User: How does this starting minibinder sit on its target, a tail terminator from Pseudomonadota?

Target: MASYAVIDAFTAMIGAAWPHTPIMGLNESGKAPSENSAFLTVTFPVAKEEQASVGAPGANIYREEGAAHVCLAIPIGLGINPPDSPWAQRIDALRAALRGKTFADGAGVTWEASPPFVNEQSDRGAYFEMSFAVPYRYDVAG

Starting binder: SHRVLMLGTEVIIAYARGDAEEVERAYREYMREYREFLRRGGRPSRMERRQYLIVRHLYREHLRRR

Folding the sequences together gives this model.
Amino acid sequence: MASYAVIDAFTAMIGAAWPHTPIMGLNESGKAPSENSAFLTVTFPVAKEEQASVGAPGANIYREEGAAHVCLAIPIGLGINPPDSPWAQRIDALRAALRGKTFADGAGVTWEASPPFVNEQSDRGAYFEMSFAVPYRYDVAG
Amino acid sequence: SHRVLMLGTEVIIAYARGDAEEVERAYREYMREYREFLRRGGRPSRMERRQYLIVRHLYREHLRRR
């Protein structure tokens, strides 16, 4: 799991950039907040941490690397770009808001968000999904 | 499976860095471990299934750009 500083930073960045749906909290069940409505889910599958510097005790840098997974669930039957909800454009705007950012006073940085992926398989239940990943690096003194 | 999730994350990071050699190495290891997990009766979580789709998509994009 990502460190709480990383989770907090992504929560803040996504909350500021995404007004279009409820955002399911990290580690929540993933149930839709209301019947037949769109929602965003953010998860952090794993993180890799290693010592990134050699220095005095307590002055070493530990580097966390990982990726945030962002998934938009859209009810089946509404389409990707209905007139009042241009989801593809909205996802592109979110990706732009999350790439190349710094956080935690420069200790953290995000890289280019992956290209978005649409899951259109017929066995999705009531939703289809638009997903992407945002890789990050977070350095902390220890 | 923690190891499967870790390897999938390594593919994503390697792709973002533009490190084509590392993408090839990490993807090969990821697919090997994922298939082994399934062969031993593993049932992937929702997170693991979503990661699989992302990783496969990134690898197809990687091949297209070669």

Reply: Its first and third helices lie across the target's strands and adjoining loops. Contact is largely hydrophobic, with salt bridges from binder Arg17 to target Glu65 and binder Arg50 to target Glu129. All structures and binding changes here are computed, and none is confirmed by measurement.

User: Binder Ala16 touches target Pro135, while binder Glu48 has no steady partner. Do serine in place of Ala16 and aspartate in place of Glu48 enhance binding?

Reply: No, predicted binding is essentially unaltered, so the start remains the incumbent, the best design so far. Ser16 still meets Pro135, and Asp48 likewise has no partner.

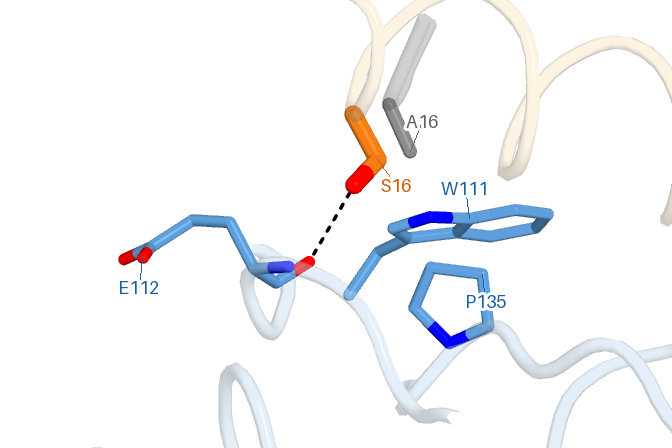
Serine in place of Ala16 near target Trp111, Glu112 and Pro135, with the old side chain gray, the new orange and target residues blue. Throughout, dashed lines are the polar contacts of just the one model drawn; the text goes by what most predictions agree on, which may be fewer bonds.

User: Binder Tyr15 grazes target Pro115, and Leu53 rests on target Phe117. Do arginine in place of Tyr15 and isoleucine in place of Leu53 push affinity up or down?

Reply: Down, by prediction. The binder cannot be placed reliably, so no contacts explain the loss, and either mutation could be responsible.

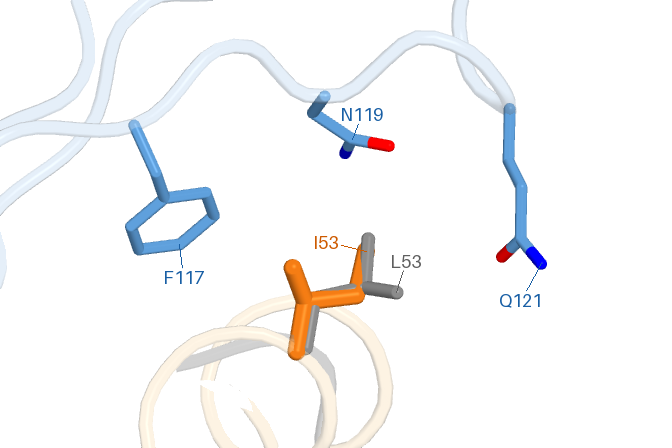
Isoleucine in place of Leu53, with target Phe117, Asn119 and Gln121.

User: Binder Met6 lies against target Val46 and Lys48, and Leu58 against target Ser114. With proline in place of Met6 and phenylalanine in place of Leu58, is binding tighter or looser?

Reply: Looser, in the model, with no dependable docking position. Proline may disrupt the first helix, though its effect is not isolated.

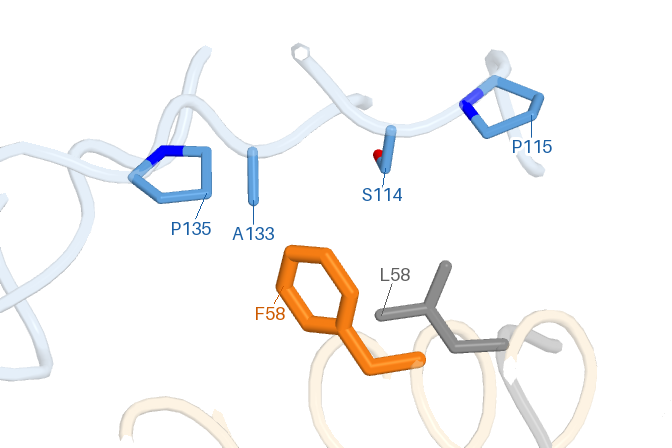
Phenylalanine in place of Leu58, with target Ser114, Pro115, Ala133 and Pro135.

User: Binder Met47 touches target Thr43 and Pro45. Compare valine in place of Met47 with the incumbent: which binds more tightly?

Reply: Neither; their predictions look equivalent, and the incumbent stays. Valine keeps only Pro45, suggesting that reaching Thr43 matters little.

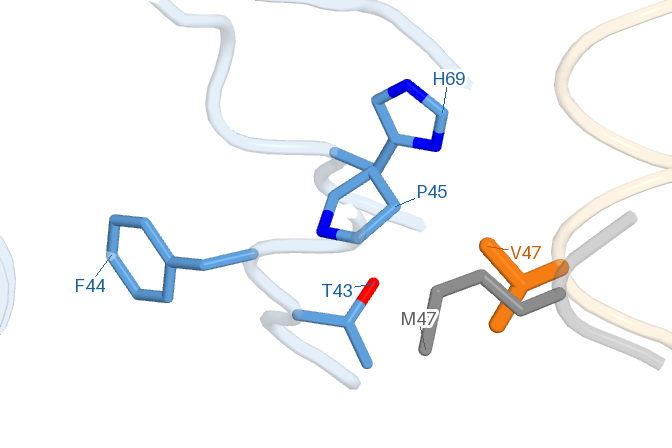
Valine in place of Met47, with target Thr43, Phe44 and Pro45.

User: Binder Met6 meets target Val46 and Lys48, and Ile13 meets target Glu65 and Gly66. Tell me what tryptophan in place of Met6 and glutamine in place of Ile13 do to affinity.

Reply: They are predicted to lower it, and the binder's placement becomes uncertain. Added bulk or lost hydrophobic contact could be the cause.

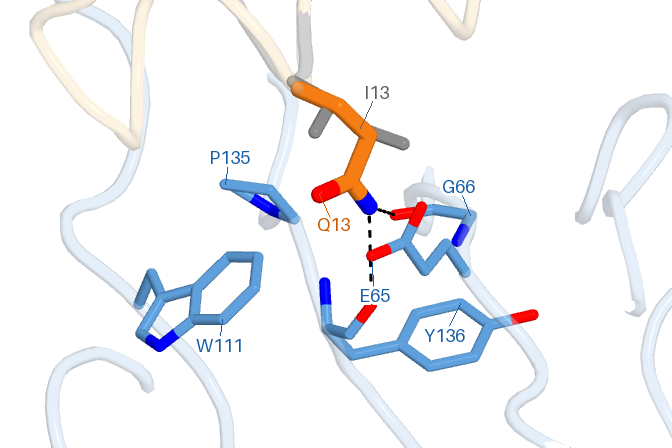
Glutamine in place of Ile13, with target Glu65, Gly66, Trp111 and Pro135.

User: Binder Thr9, in the first helix, sits against target Gly66. Does the variant with asparagine in place of Thr9 bind more tightly than the incumbent?

Reply: Yes, it is expected to, and it becomes the incumbent. Asn9 keeps Gly66 and hydrogen-bonds to the backbone of target Val46; its amide probably has the reach to do both. Binder Ile12 also replaces Ala16 against target Pro135.

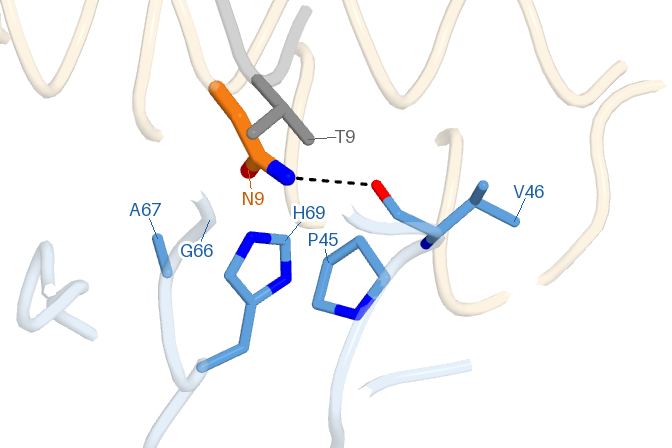
Asparagine in place of Thr9, with target Val46, Gly66 and Ala67.

User: Binder Leu58, in the third helix, now only brushes target Ser114. Does methionine in place of Leu58 enhance binding?

Reply: No, it reduces predicted binding. Methionine makes fuller contact with Ser114, so the contacts leave the loss unexplained.

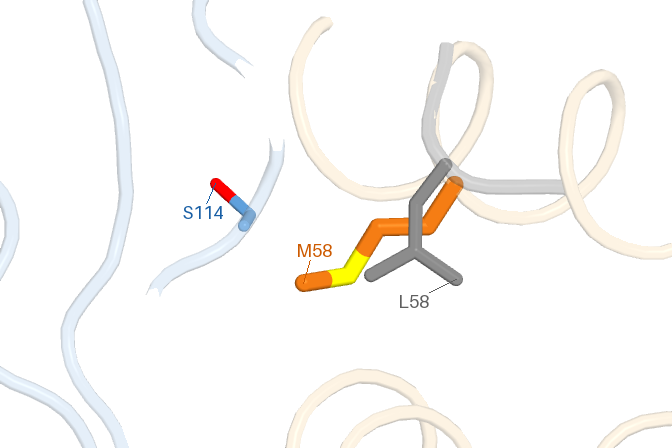
Methionine in place of Leu58, beside target Ser114.

User: Binder Arg17 pairs with target Glu65 and touches Trp111; binder Arg50 pairs with target Glu129 and touches Cys71. Do lysine in place of Arg17 and glutamate in place of Arg50 move affinity up or down?

Reply: Up, as computed, and both join the incumbent. Lys17 keeps the same partners. Glu50 hydrogen-bonds to target His69 and Ser131, while binder Arg46 takes over the Glu129 salt bridge. That rearrangement plausibly helps, but neither mutation is tested alone.

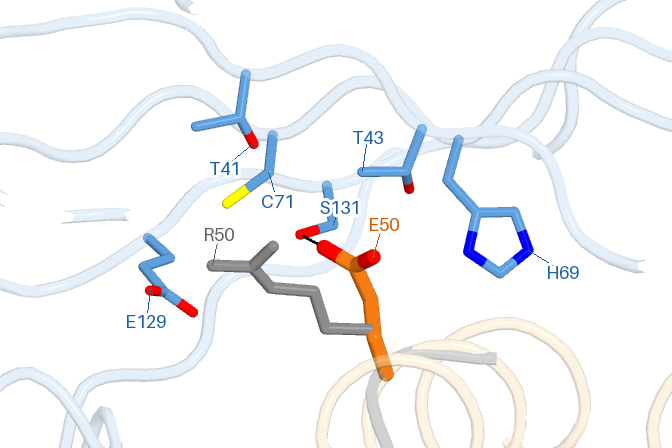
Glutamate in place of Arg50, with target His69, Cys71, Glu129 and Ser131.

User: Binder Asn9 links the target's Val46 backbone and Gly66. Does serine in place of Asn9 bind more tightly or loosely?

Reply: Far more loosely, the prediction says. Serine keeps the hydrogen bond but loses Gly66, and binder Ile12, Tyr15 and Ala16 lose contacts of their own. The bond alone seems insufficient; filling the space probably matters too.

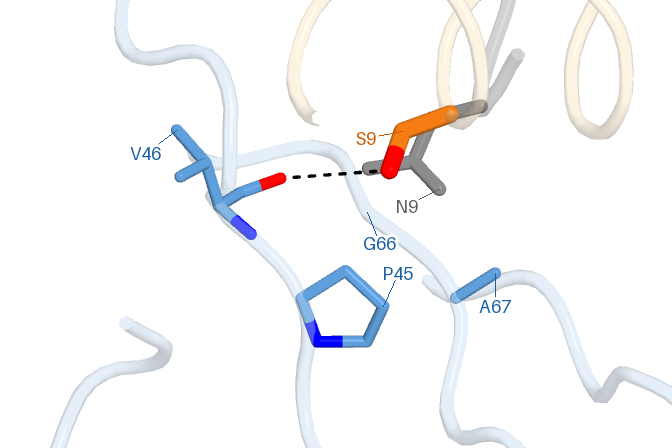
Serine in place of Asn9, with target Val46 and Gly66.

User: Binder Ile12 covers target Ala67, Ala133 and Pro135; binder Arg46 pairs with target Asp123 and Glu129, beside Arg124. Which binds more tightly, the incumbent or a variant with valine in place of Ile12 and lysine in place of Arg46?

Reply: The incumbent, by a wide predicted margin. Valine hardly reaches its hydrophobic patch, lysine loses the salt bridges, and binder Glu50 loses its hydrogen bonds. Either substitution could account for the drop.

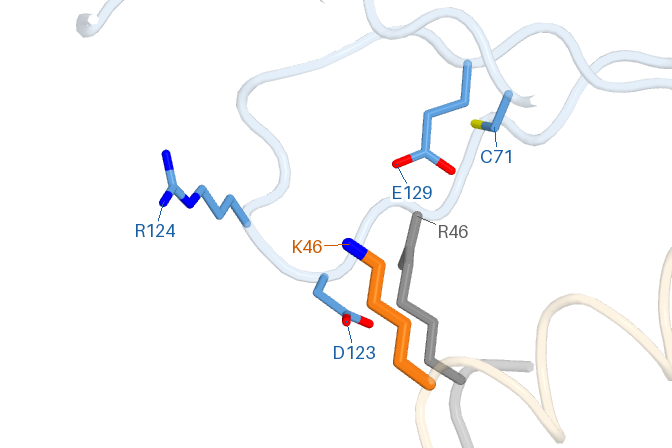
Lysine in place of Arg46, with target Asp123, Arg124 and Glu129.

User: Binder Leu53 now touches target Phe117 and Asn119. What does glutamine in place of Leu53 do to affinity?

Reply: It lowers the predicted affinity. Gln53 keeps Phe117 but loses Asn119, and binder Glu50 no longer bonds to target His69. A polar amide probably suits the aromatic ring less well than leucine.

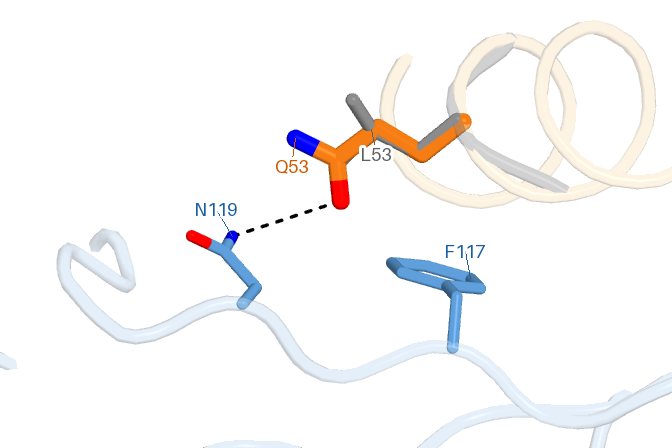
Glutamine in place of Leu53, with target Phe117 and Asn119.

User: Binder Ala16 now rests against target Glu112. Does glycine in place of Ala16 give tighter binding?

Reply: Yes, tighter in the model, making this the incumbent. Gly16 forms a backbone-to-backbone hydrogen bond with Glu112, while binder Ile13 gains target Pro135 and binder Tyr15 gains target Ser114. Removing the methyl apparently lets the helix approach this loop, outweighing glycine's usual cost to helix stability.

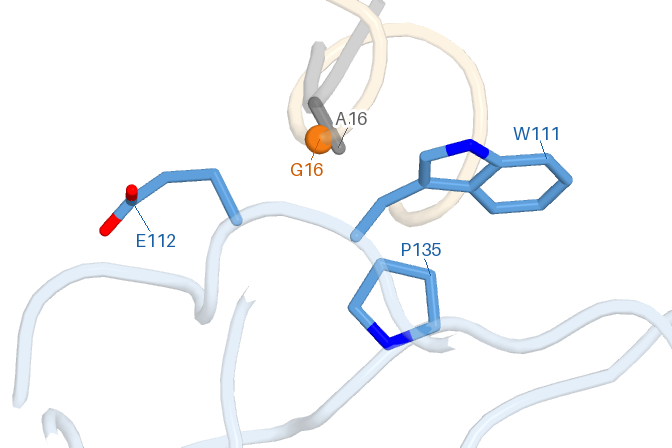
Glycine in place of Ala16, with target Trp111, Glu112 and Pro135.

User: Binder Met6 still contacts target Val46 and Lys48. Does glutamate in place of Met6 enhance binding?

Reply: No, computed binding is about the same, so methionine stays. Glu6 only skims Val46, suggesting those contacts contribute little.

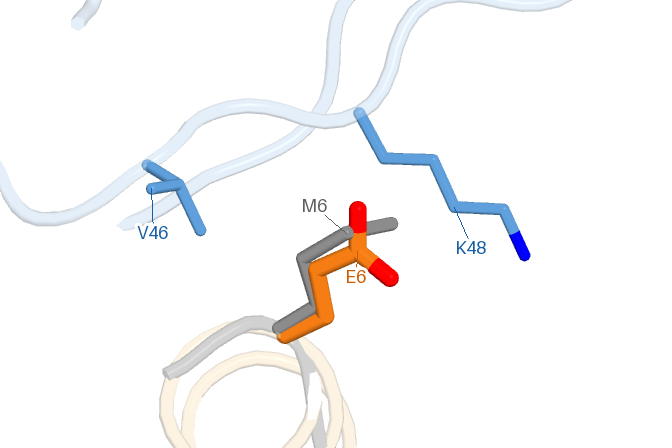
Glutamate in place of Met6, with target Val46 and Lys48.

User: Binder Ile13 touches target Glu65, Gly66, Trp111 and Pro135; binder Leu58 touches target Ser114 and Pro115. Do methionine in place of Ile13 and methionine in place of Leu58 send affinity up or down?

Reply: Down, the model indicates. Met13 loses Gly66, Met58 loses Pro115, and binder Asn9 loses its backbone bond. Met58 was already unfavorable alone, so Met13's share is unclear.

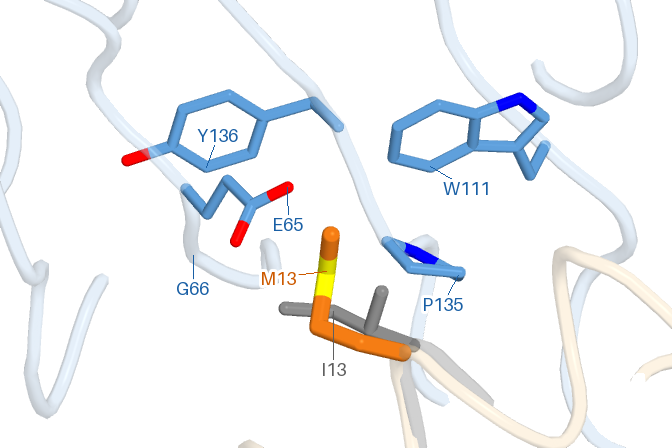
Methionine in place of Ile13, with target Glu65, Gly66, Trp111 and Pro135.

User: Binder Gly16 bonds to the backbone of target Glu112. Does threonine in place of Gly16 make binding tighter or looser?

Reply: Much looser, by prediction. Thr16 hydrogen-bonds to target Trp111 and touches Glu112 and Pro135, but the backbone bond disappears, and binder Ile12 and Ile13 lose Pro135. The branched side chain probably props the helix away.

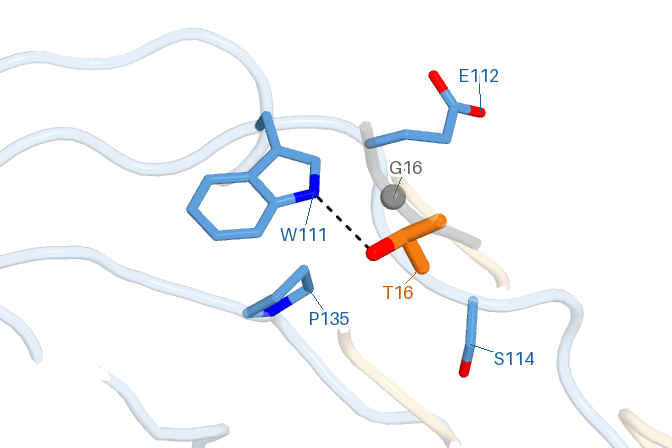
Threonine in place of Gly16, with target Trp111, Glu112 and Pro135.

User: Binder Ile54 touches target His69 and Ala133; binder His57 touches target Pro115 and Phe117 and bonds to Pro116's backbone. Compare the incumbent with alanine in place of Ile54 and alanine in place of His57: which binds more tightly?

Reply: Neither; they are modelled as roughly equivalent, and the incumbent stands. Both alanines touch only Phe117, and binder Glu50 loses its bond to target His69. A new salt bridge from binder Arg65 to target Glu112 may compensate.

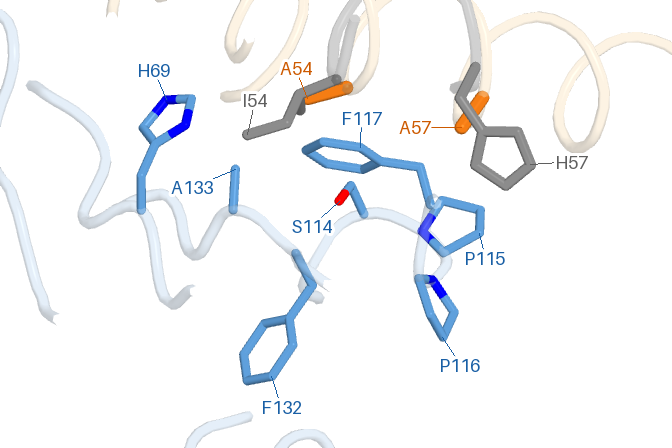
Alanine in place of Ile54 and of His57, with target His69, Pro115, Pro116, Phe117 and Ala133.

User: Which design is best overall?

Reply: The one carrying Asn9, Gly16, Lys17 and Glu50. It is predicted to bind far better than the start, with a confidently modelled interface.

Final binder: SHRVLMLGNEVIIAYGKGDAEEVERAYREYMREYREFLRRGGRPSRMEREQYLIVRHLYREHLRRR

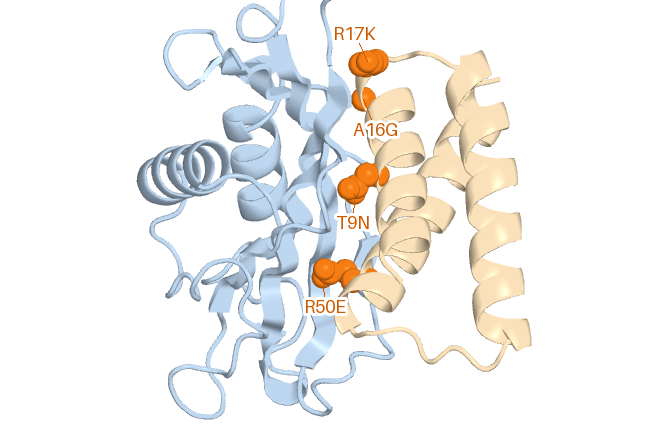
The final complex, target pale blue and binder pale orange, with side chains that differ from the start as orange spheres.

User: What does this target want from a binder?

Reply: On the binder's first helix, the predictions favor asparagine at 9, spanning target Val46 and Gly66, and glycine at 16, close to the target's Glu112 backbone. Between them, Ile12 and Ile13 cover the surface around target Pro135, and Lys17 pairs with target Glu65, though none is varied alone.

On the third helix, they favor leucine at 53 against target Phe117 and at 58 beside target Ser114. Glu50 facing target His69 and Ser131, with Arg46 serving target Asp123 and Glu129, looks favorable, on evidence from paired mutations.

Binder positions 6 and 47 tolerate glutamate and valine respectively, and 54 and 57 accept alanines together. The predictions argue against serine at 9, threonine at 16, glutamine at 53, methionine at 58, and combining valine at 12 with lysine at 46.